# Tuning a minibinder against a bacterial MmcQ/YjbR protein

The target is a bacterial DNA-binding protein of the MmcQ/YjbR family, or possibly one domain of it. The site spans helices and neighbouring loops, mixing hydrophobic and acidic side chains.

Target sequence: MAKAKRHTPRKTKAKRGVNYARVQEIARELPGVEDSTSYGTPALKVRGTLLARLKEDGETLVLKTTFTDRELLLGAAPDVFYLTDHYLKYPWILVRLPQIDESFLRELMAEAWQLSAPASLVKEREKG

The 64-residue starting binder: QDEEFAGLPPPPPSQLPAILRVMRMAVAGASLADARREARRLGISDRRFEYLVHRVFGPEYLRQ

Here is the predicted structure of the unmutated complex.
């Protein structure tokens, strides 16, 4: 009995958003990704290279991107994506996890993996 | 500026991949006309397309 007062939202599928545990599950599907820490919070690395980290608020994912894609994402969905001055000169974007659709996050994480993983590992995955 | 953002509803989640694809076309060198045509085909409104072009490429890109 999920206590009557603590039922999990029945619209997990209909309501957009993910939590960090789900982010970790998605990341483990990517070759070579491991859980780590960065700046005192949970992070994800591929072969030692930072791919993503969770901000101190527990709901914002700092995710590797390109400067070009960052501008596109900030323009397309400012309710989901944002940037602070700290990251201005580095190719990262801030993702509001409660606002992003899981399937789109999966796509963005695969792209972050391609940017962060060693070339040999990327080529290995491309062959399937 | 914020009023411009507030005047456009957030895109449906299902539209974000199409939006990203169209804008990536433009970045990759497709003509503005070709990118606009693809945006229309994918159901992206002209207003949203023009807003995104302005934000990504700047006001100069929209003309001369």
């Amino acid at each position: 009995m999920a206590k009557a007062k603590r039922h999990t939202p029945r619209k997990t599928k209909a309501k957009r958003g993910v939590n960090y545990a789900r982010v970790q599950e998605i990341a483990r599907e990517l070759p070579g990704v491991e859980d780590s820490t960065s700046y005192g919070t949970p992070a994800l690395k591929v072969r030692g290279t930072l791919l993503a980290r969770l901000k101190e608020d527990g709901e914002t994912l700092v995710l590797k991107t390109t400067f070009t894609d960052r501008e596109l994402l900030l323009g397309a969905a400012p309710d989901v994506f944002y940037l602070t001055d700290h990251y201005l000169k580095y190719p990262w974007i801030l993702v509001r996890l409660p606002q992003i659709d899981e399937s789109f996050l999966r796509e963005l994480m695969a792209e972050a993996w391609q940017l962060s993983a060693p070339a040999s590992l990327v080529k290995e995955r491309e062959k399937g | 500026q914020d009023e411009e953002f507030a005047g456009l509803p957030p895109p449906p989640p299902s539209q974000l991949p199409a939006i990203l694809r169209v804008m990536r076309m433009a970045v990759a060198g497709a003509s503005l006309a070709d990118a606009r045509r693809e945006a229309r085909r994918l159901g992206i409104s002209d207003r949203r397309f023009e807003y995104l072009v302005h934000r990504v490429f700047g006001p100069e890109y929209l003309r001369q």

The binder meets this site mainly through helices 1 and 3. Every structure here is model-generated, and every outcome is a prediction from scoring those structures, with nothing measured. Each round makes swaps in the current lead, initially the starting binder, and is compared with it.

## Round 1

Q: What does R24K/A33R do?

A: Predicted affinity decreases, so the starting binder stays. Its R24, in helix 1, forms salt bridges with target D69 and E111, while A33, in helix 2, has no stable contact. The variant cannot be placed reliably, leaving the cause open.

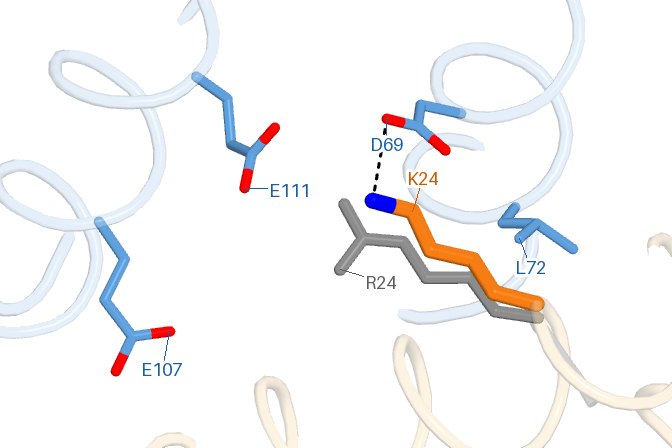
R24K near D69, L72, E107 and E111, with the old side chain gray, the new one orange and target residues blue. Here and below, any dashes link polar atoms that lie close in one sampled model; the text follows the consensus of the predictions, so the two can differ.

## Round 2

Q: How does L20F/R21K/R55K fare?

A: It is superior by the score and becomes the current lead. In helix 1, L20 touched target L72 and F104; F20 also reaches D69, L73 and L108. The larger ring plausibly fills this mostly hydrophobic patch better, though the swaps are not separated. K21, like R21, lacks a steady partner, and K55 keeps its contact with target G75. Binder S14 gains a backbone hydrogen bond to target D101.

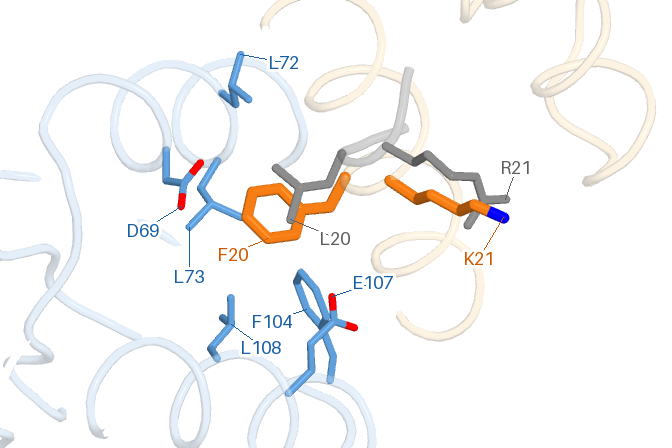
L20F/R21K with target D69, L72, L73, F104, E107 and L108.

## Round 3

Q: What happens with F20M/R24K?

A: Predicted affinity decreases, and the current lead holds. M20 loses target L108, and the S14 hydrogen bond disappears. K24 preserves both salt bridges, so suspicion leans toward replacing a broad ring with a flexible chain, although lysine may contribute.

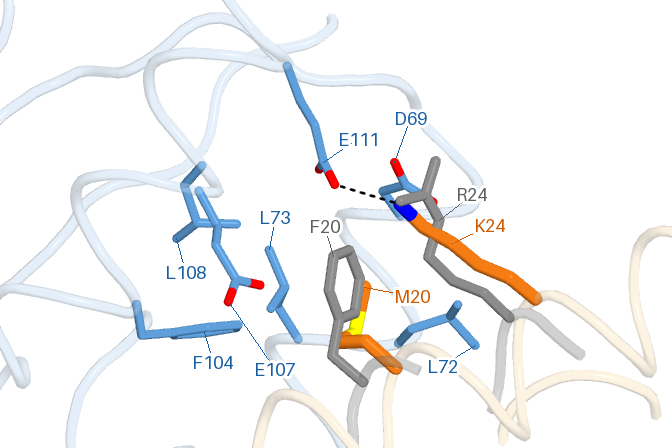
F20M/R24K with target D69, L72, F104, L108 and E111.

## Round 4

Q: Where does L16H/L52F land?

A: This pair is superior by the score and carries forward. H16 lies against target A77 and F104, as leucine did. In helix 3, F52 covers target G75 as well as A76; such small residues may leave room for a flat ring. Binder R24 also gains target L72, while K55 loosens from G75.

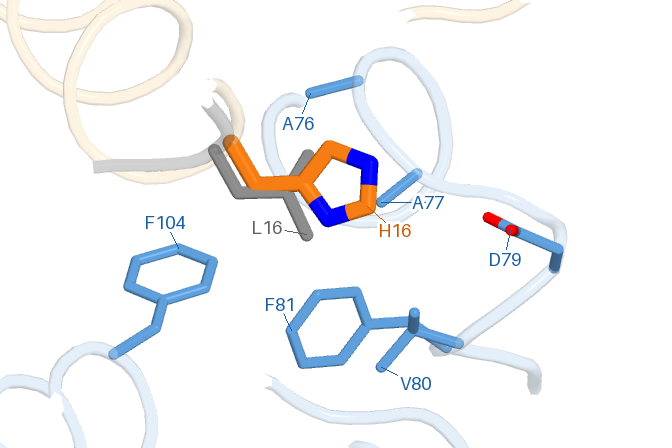
L16H with target A76, A77, D79, V80 and F104.

## Round 5

Q: What comes of P13M/S14H/M23I?

A: Predicted affinity decreases sharply, and the swaps are dropped. In the current lead, these helix 1 positions touch target R16, D101 (lightly) and L72, respectively. No trustworthy complex emerges to show which swap matters.

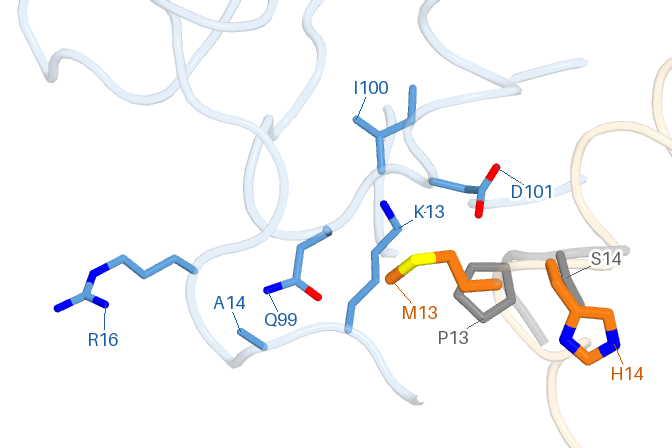
P13M/S14H with target R16, Q99, I100 and D101.

## Round 6

Q: And A6R/H16P/V27A?

A: It is far inferior by the score, with no dependable binding position, and is discarded. Binder A6 had no steady contact, H16 met target A77 and F104, and V27 met T68 and L72. Proline lacks a backbone NH and could distort helix 1, making it a plausible culprit.

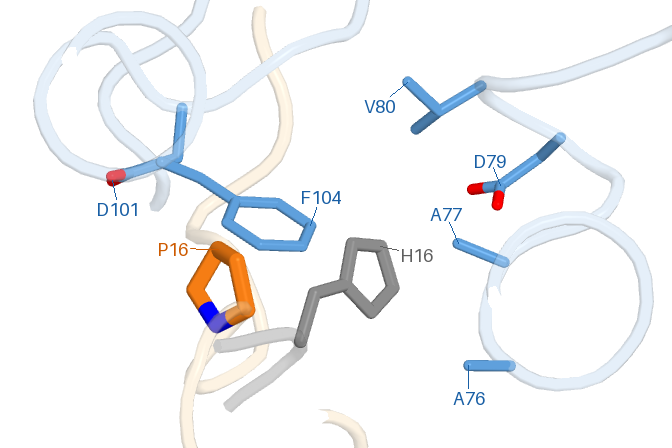
H16P, laid onto the earlier design's pose, near target A77, D79 and F104.

## Round 7

Q: What follows from P17Y/V27I?

A: A large decrease in predicted affinity leaves the current lead in place. Y17 keeps proline's contact with target F104 and adds a hydrogen bond to E107. I27 retains target T68 but loses L72. Extra bulk may unseat helix 1, but the contacts alone hardly explain so large a drop.

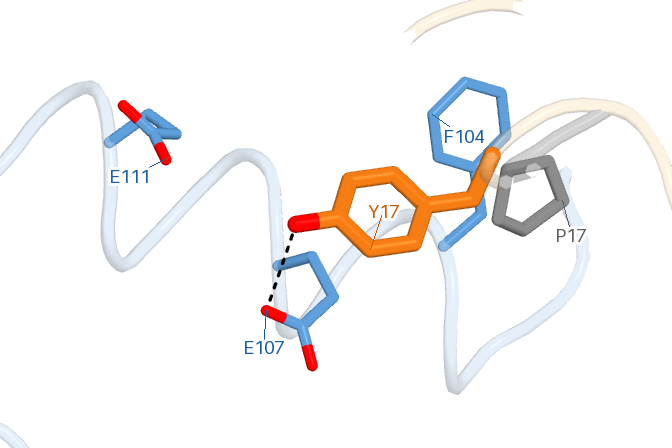
P17Y with target F104, E107 and E111.

## Round 8

Q: How about P17T/V27I/F52L?

A: This trio is far inferior by the score and is set aside. It alters the binder's contacts with target F104, T68/L72 and G75/A76 at once, and its placement is uncertain. V27I recurs from round 7, which is suggestive without isolating it.

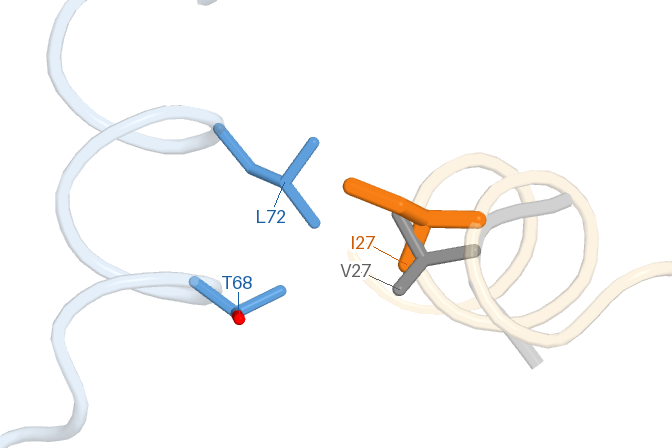
V27I with target T68 and L72.

## Round 9

Q: What is the effect of P13Y/R24Q/K55I?

A: Predicted affinity decreases steeply, so nothing is kept. Binder P13 touched target R16, and K55 grazed G75. Neutral glutamine cannot reproduce R24's salt bridges to target D69 and E111, a likely cost, though the model offers no reliable arrangement to check.

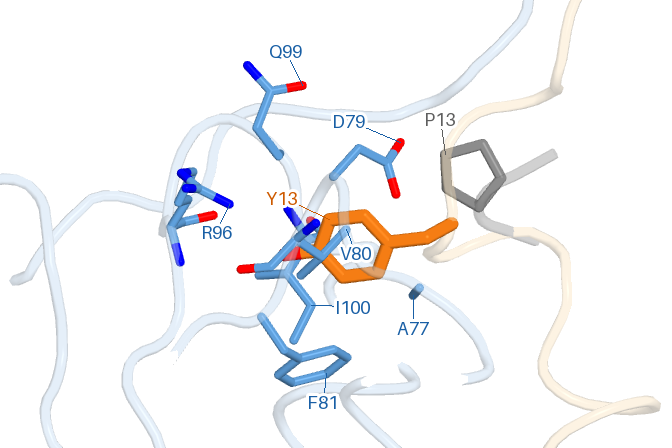
P13Y, laid onto the earlier design's pose, near target D79, V80, R96 and Q99.

## Round 10

Q: How does Q1I/P11H/F52I compare?

A: It is far inferior by the score, and the current lead remains. In the binder's opening loop, I1 loses a faint touch on target P78, while H11 sits more firmly against A76 than proline did. I52 gives up target G75 and A76, suggesting that a branched side chain cannot cover what the ring did.

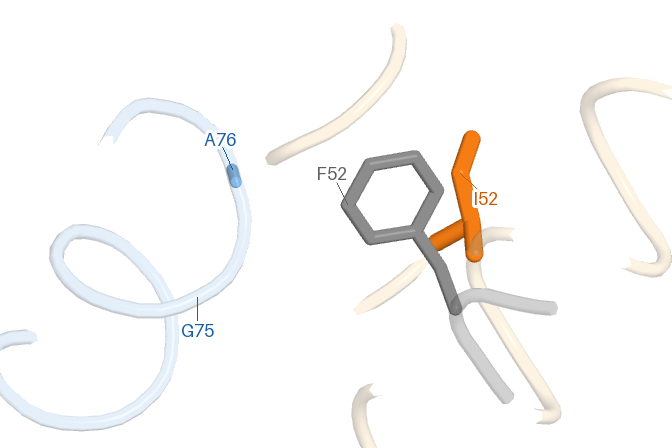
F52I with target G75 and A76.

## Round 11

Q: What does F20L/K55N bring?

A: Predicted affinity decreases greatly, and the pair is dropped without a credible modelled complex. Binder K55 only brushed target G75, whereas F20 spanned the patch around L72, L73 and F104. Losing the ring is the likelier cause, consistent with rounds 2 and 3.

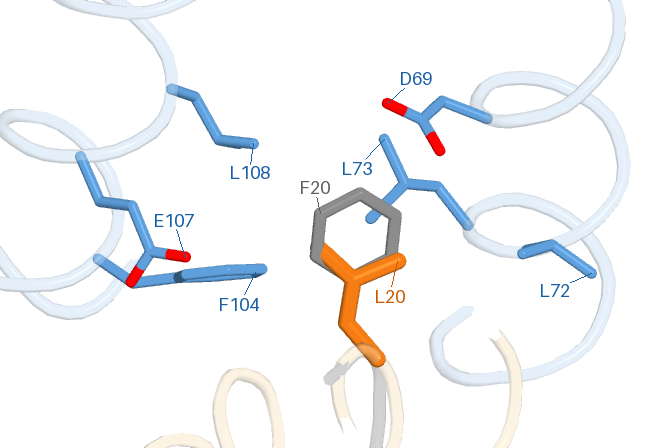
F20L with target D69, L72, L73, F104 and L108.

## Round 12

Q: What happens with P17G/V27A?

A: Predicted affinity increases, making this the current lead. G17 only skims target F104, A27 keeps L72 but releases T68, and binder F20 loses L108. These thinner contacts do not explain the gain; perhaps smaller residues let helix 1 settle more comfortably. V27A was therefore probably not round 6's main problem.

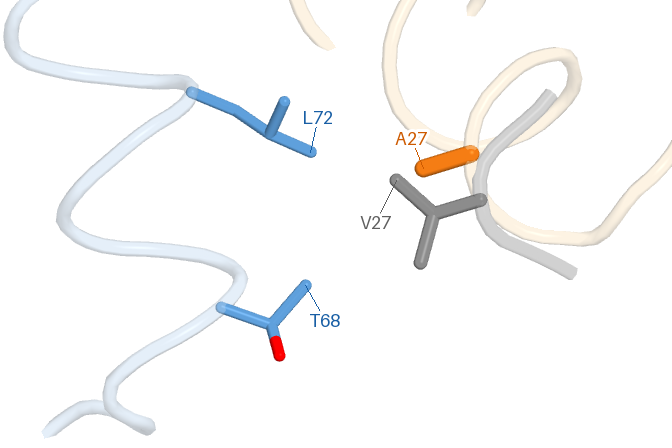
V27A with target T68 and L72.

## Round 13

Q: What does V56L do?

A: It is superior by the score and is adopted. In helix 3, V56 had only glancing contact with target L72 and G75; L56 rests against both. This isolated swap earns the credit, probably because leucine's extra reach closes a gap.

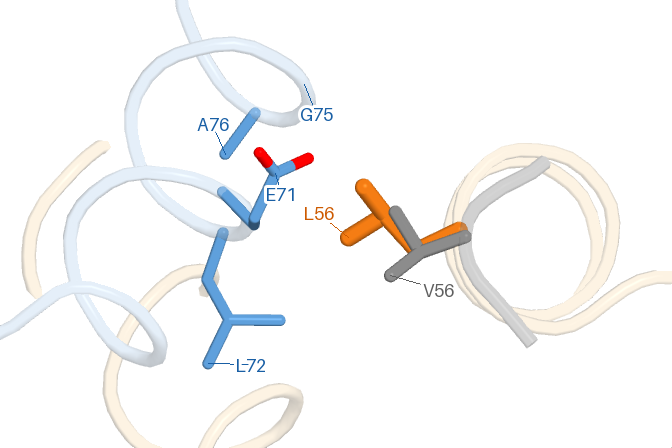
V56L with target E71, L72, G75 and A76.

## Round 14

Q: And P13A/S45E?

A: Predicted affinity is essentially unchanged, so the current lead stays. A13 brushes target Q99 and D101, as proline now does, and binder loop position 45 finds no steady partner either way.

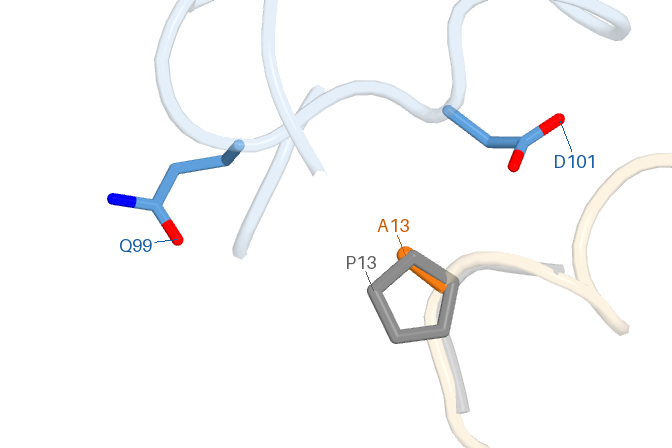
P13A with target Q99 and D101.

## Round 15

Q: Where does I19T/R24L land?

A: It is far inferior by the score and is not retained. Binder I19 only grazed target A76, but R24 paired with D69 and E111 and leaned on L72. Leucine cannot balance those acids, a reasonable explanation, although the variant's placement is unresolved.

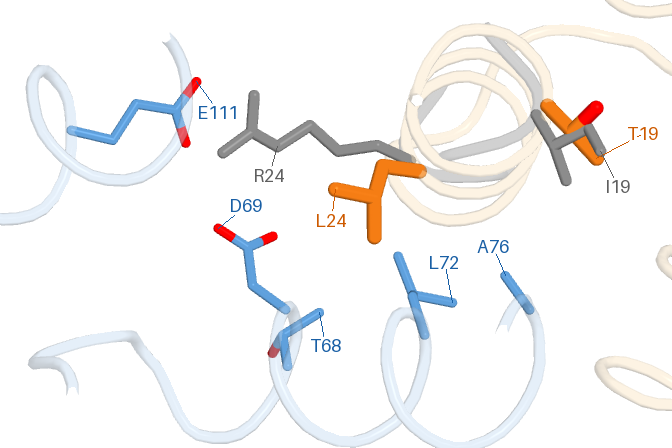
I19T/R24L, laid onto the earlier design's pose, near target D69, L72, A76 and E111.

## Round 16

Q: How does E4Q/P13A/F57L fare?

A: Predicted affinity increases, and all three carry forward. Binder position 4 still has no steady contact, A13 still skims target Q99 and D101, and L57 loses phenylalanine's contact with L72. The contacts do not account for this. Round 14 hints that P13A contributes little; E4Q might reduce repulsion from the acidic site.

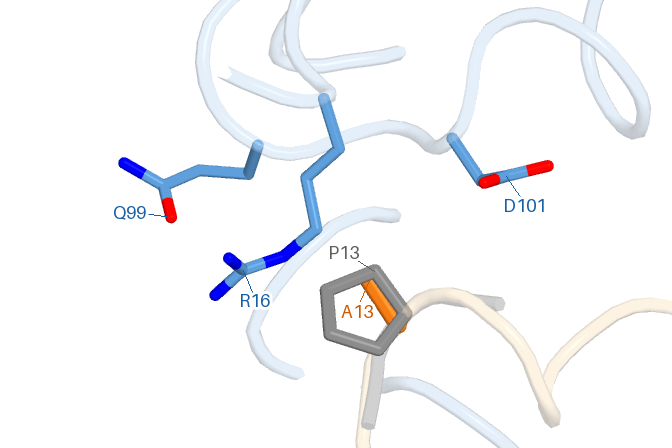
P13A with target R16, Q99 and D101.

## Round 17

Q: What comes of A6R/S45E?

A: It is about level by the score, and the current lead stands. Neither binder loop position holds a steady target contact before or after, which fits the flat result.

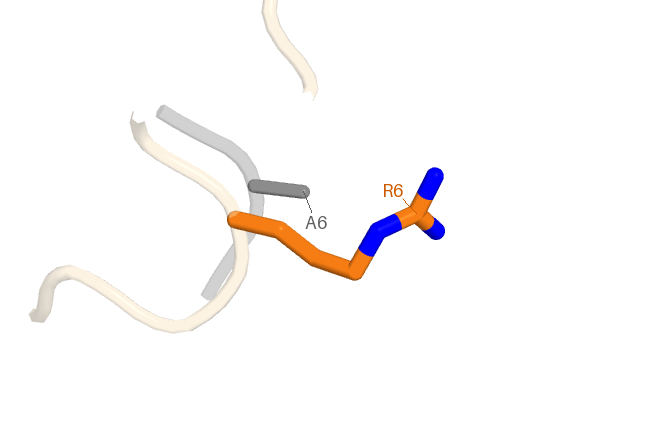
A6R, with no target residue close enough to be drawn.

## What this target wants

The best design comes from round 16. It has a confidently modelled interface and far higher predicted affinity than the start.

Final sequence: QDEQFAGLPPPPASQHGAIFKVMRMAAAGASLADARREARRLGISDRRFEYFVHKLLGPEYLRQ

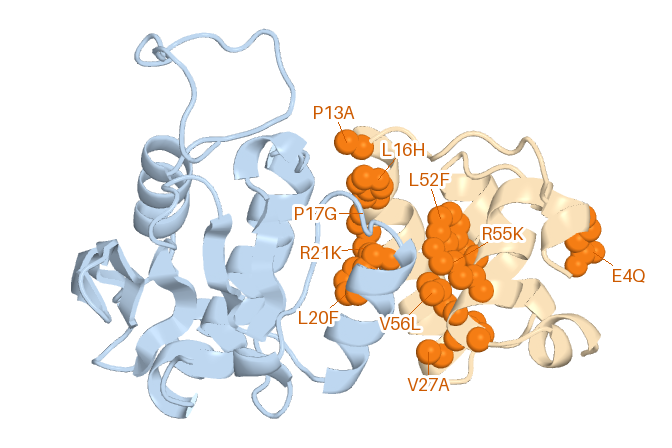
The final complex, target pale blue and binder pale orange, with side chains that differ from the start as orange spheres.

On helix 1, the predictions favor an aromatic F20 over target L72, L73 and F104, and a positive R24 between target D69 and E111. H16 lies against target A77 and F104, and in the final model K21 forms a salt bridge with E107. Small residues are favored at binder positions 17 and 27, though the gain came as a pair.

On helix 3, they favor a ring at 52 over target A76 and leucine at 56, reaching L72, G75 and A76. Binder K55 hydrogen-bonds to the backbone of target G75.

The predictions argue against removing the charge at 24, losing the rings at 20 or 52, enlarging 17 and 27, or placing proline at 16. These warnings all rest on combined swaps, so they are inferences about each position.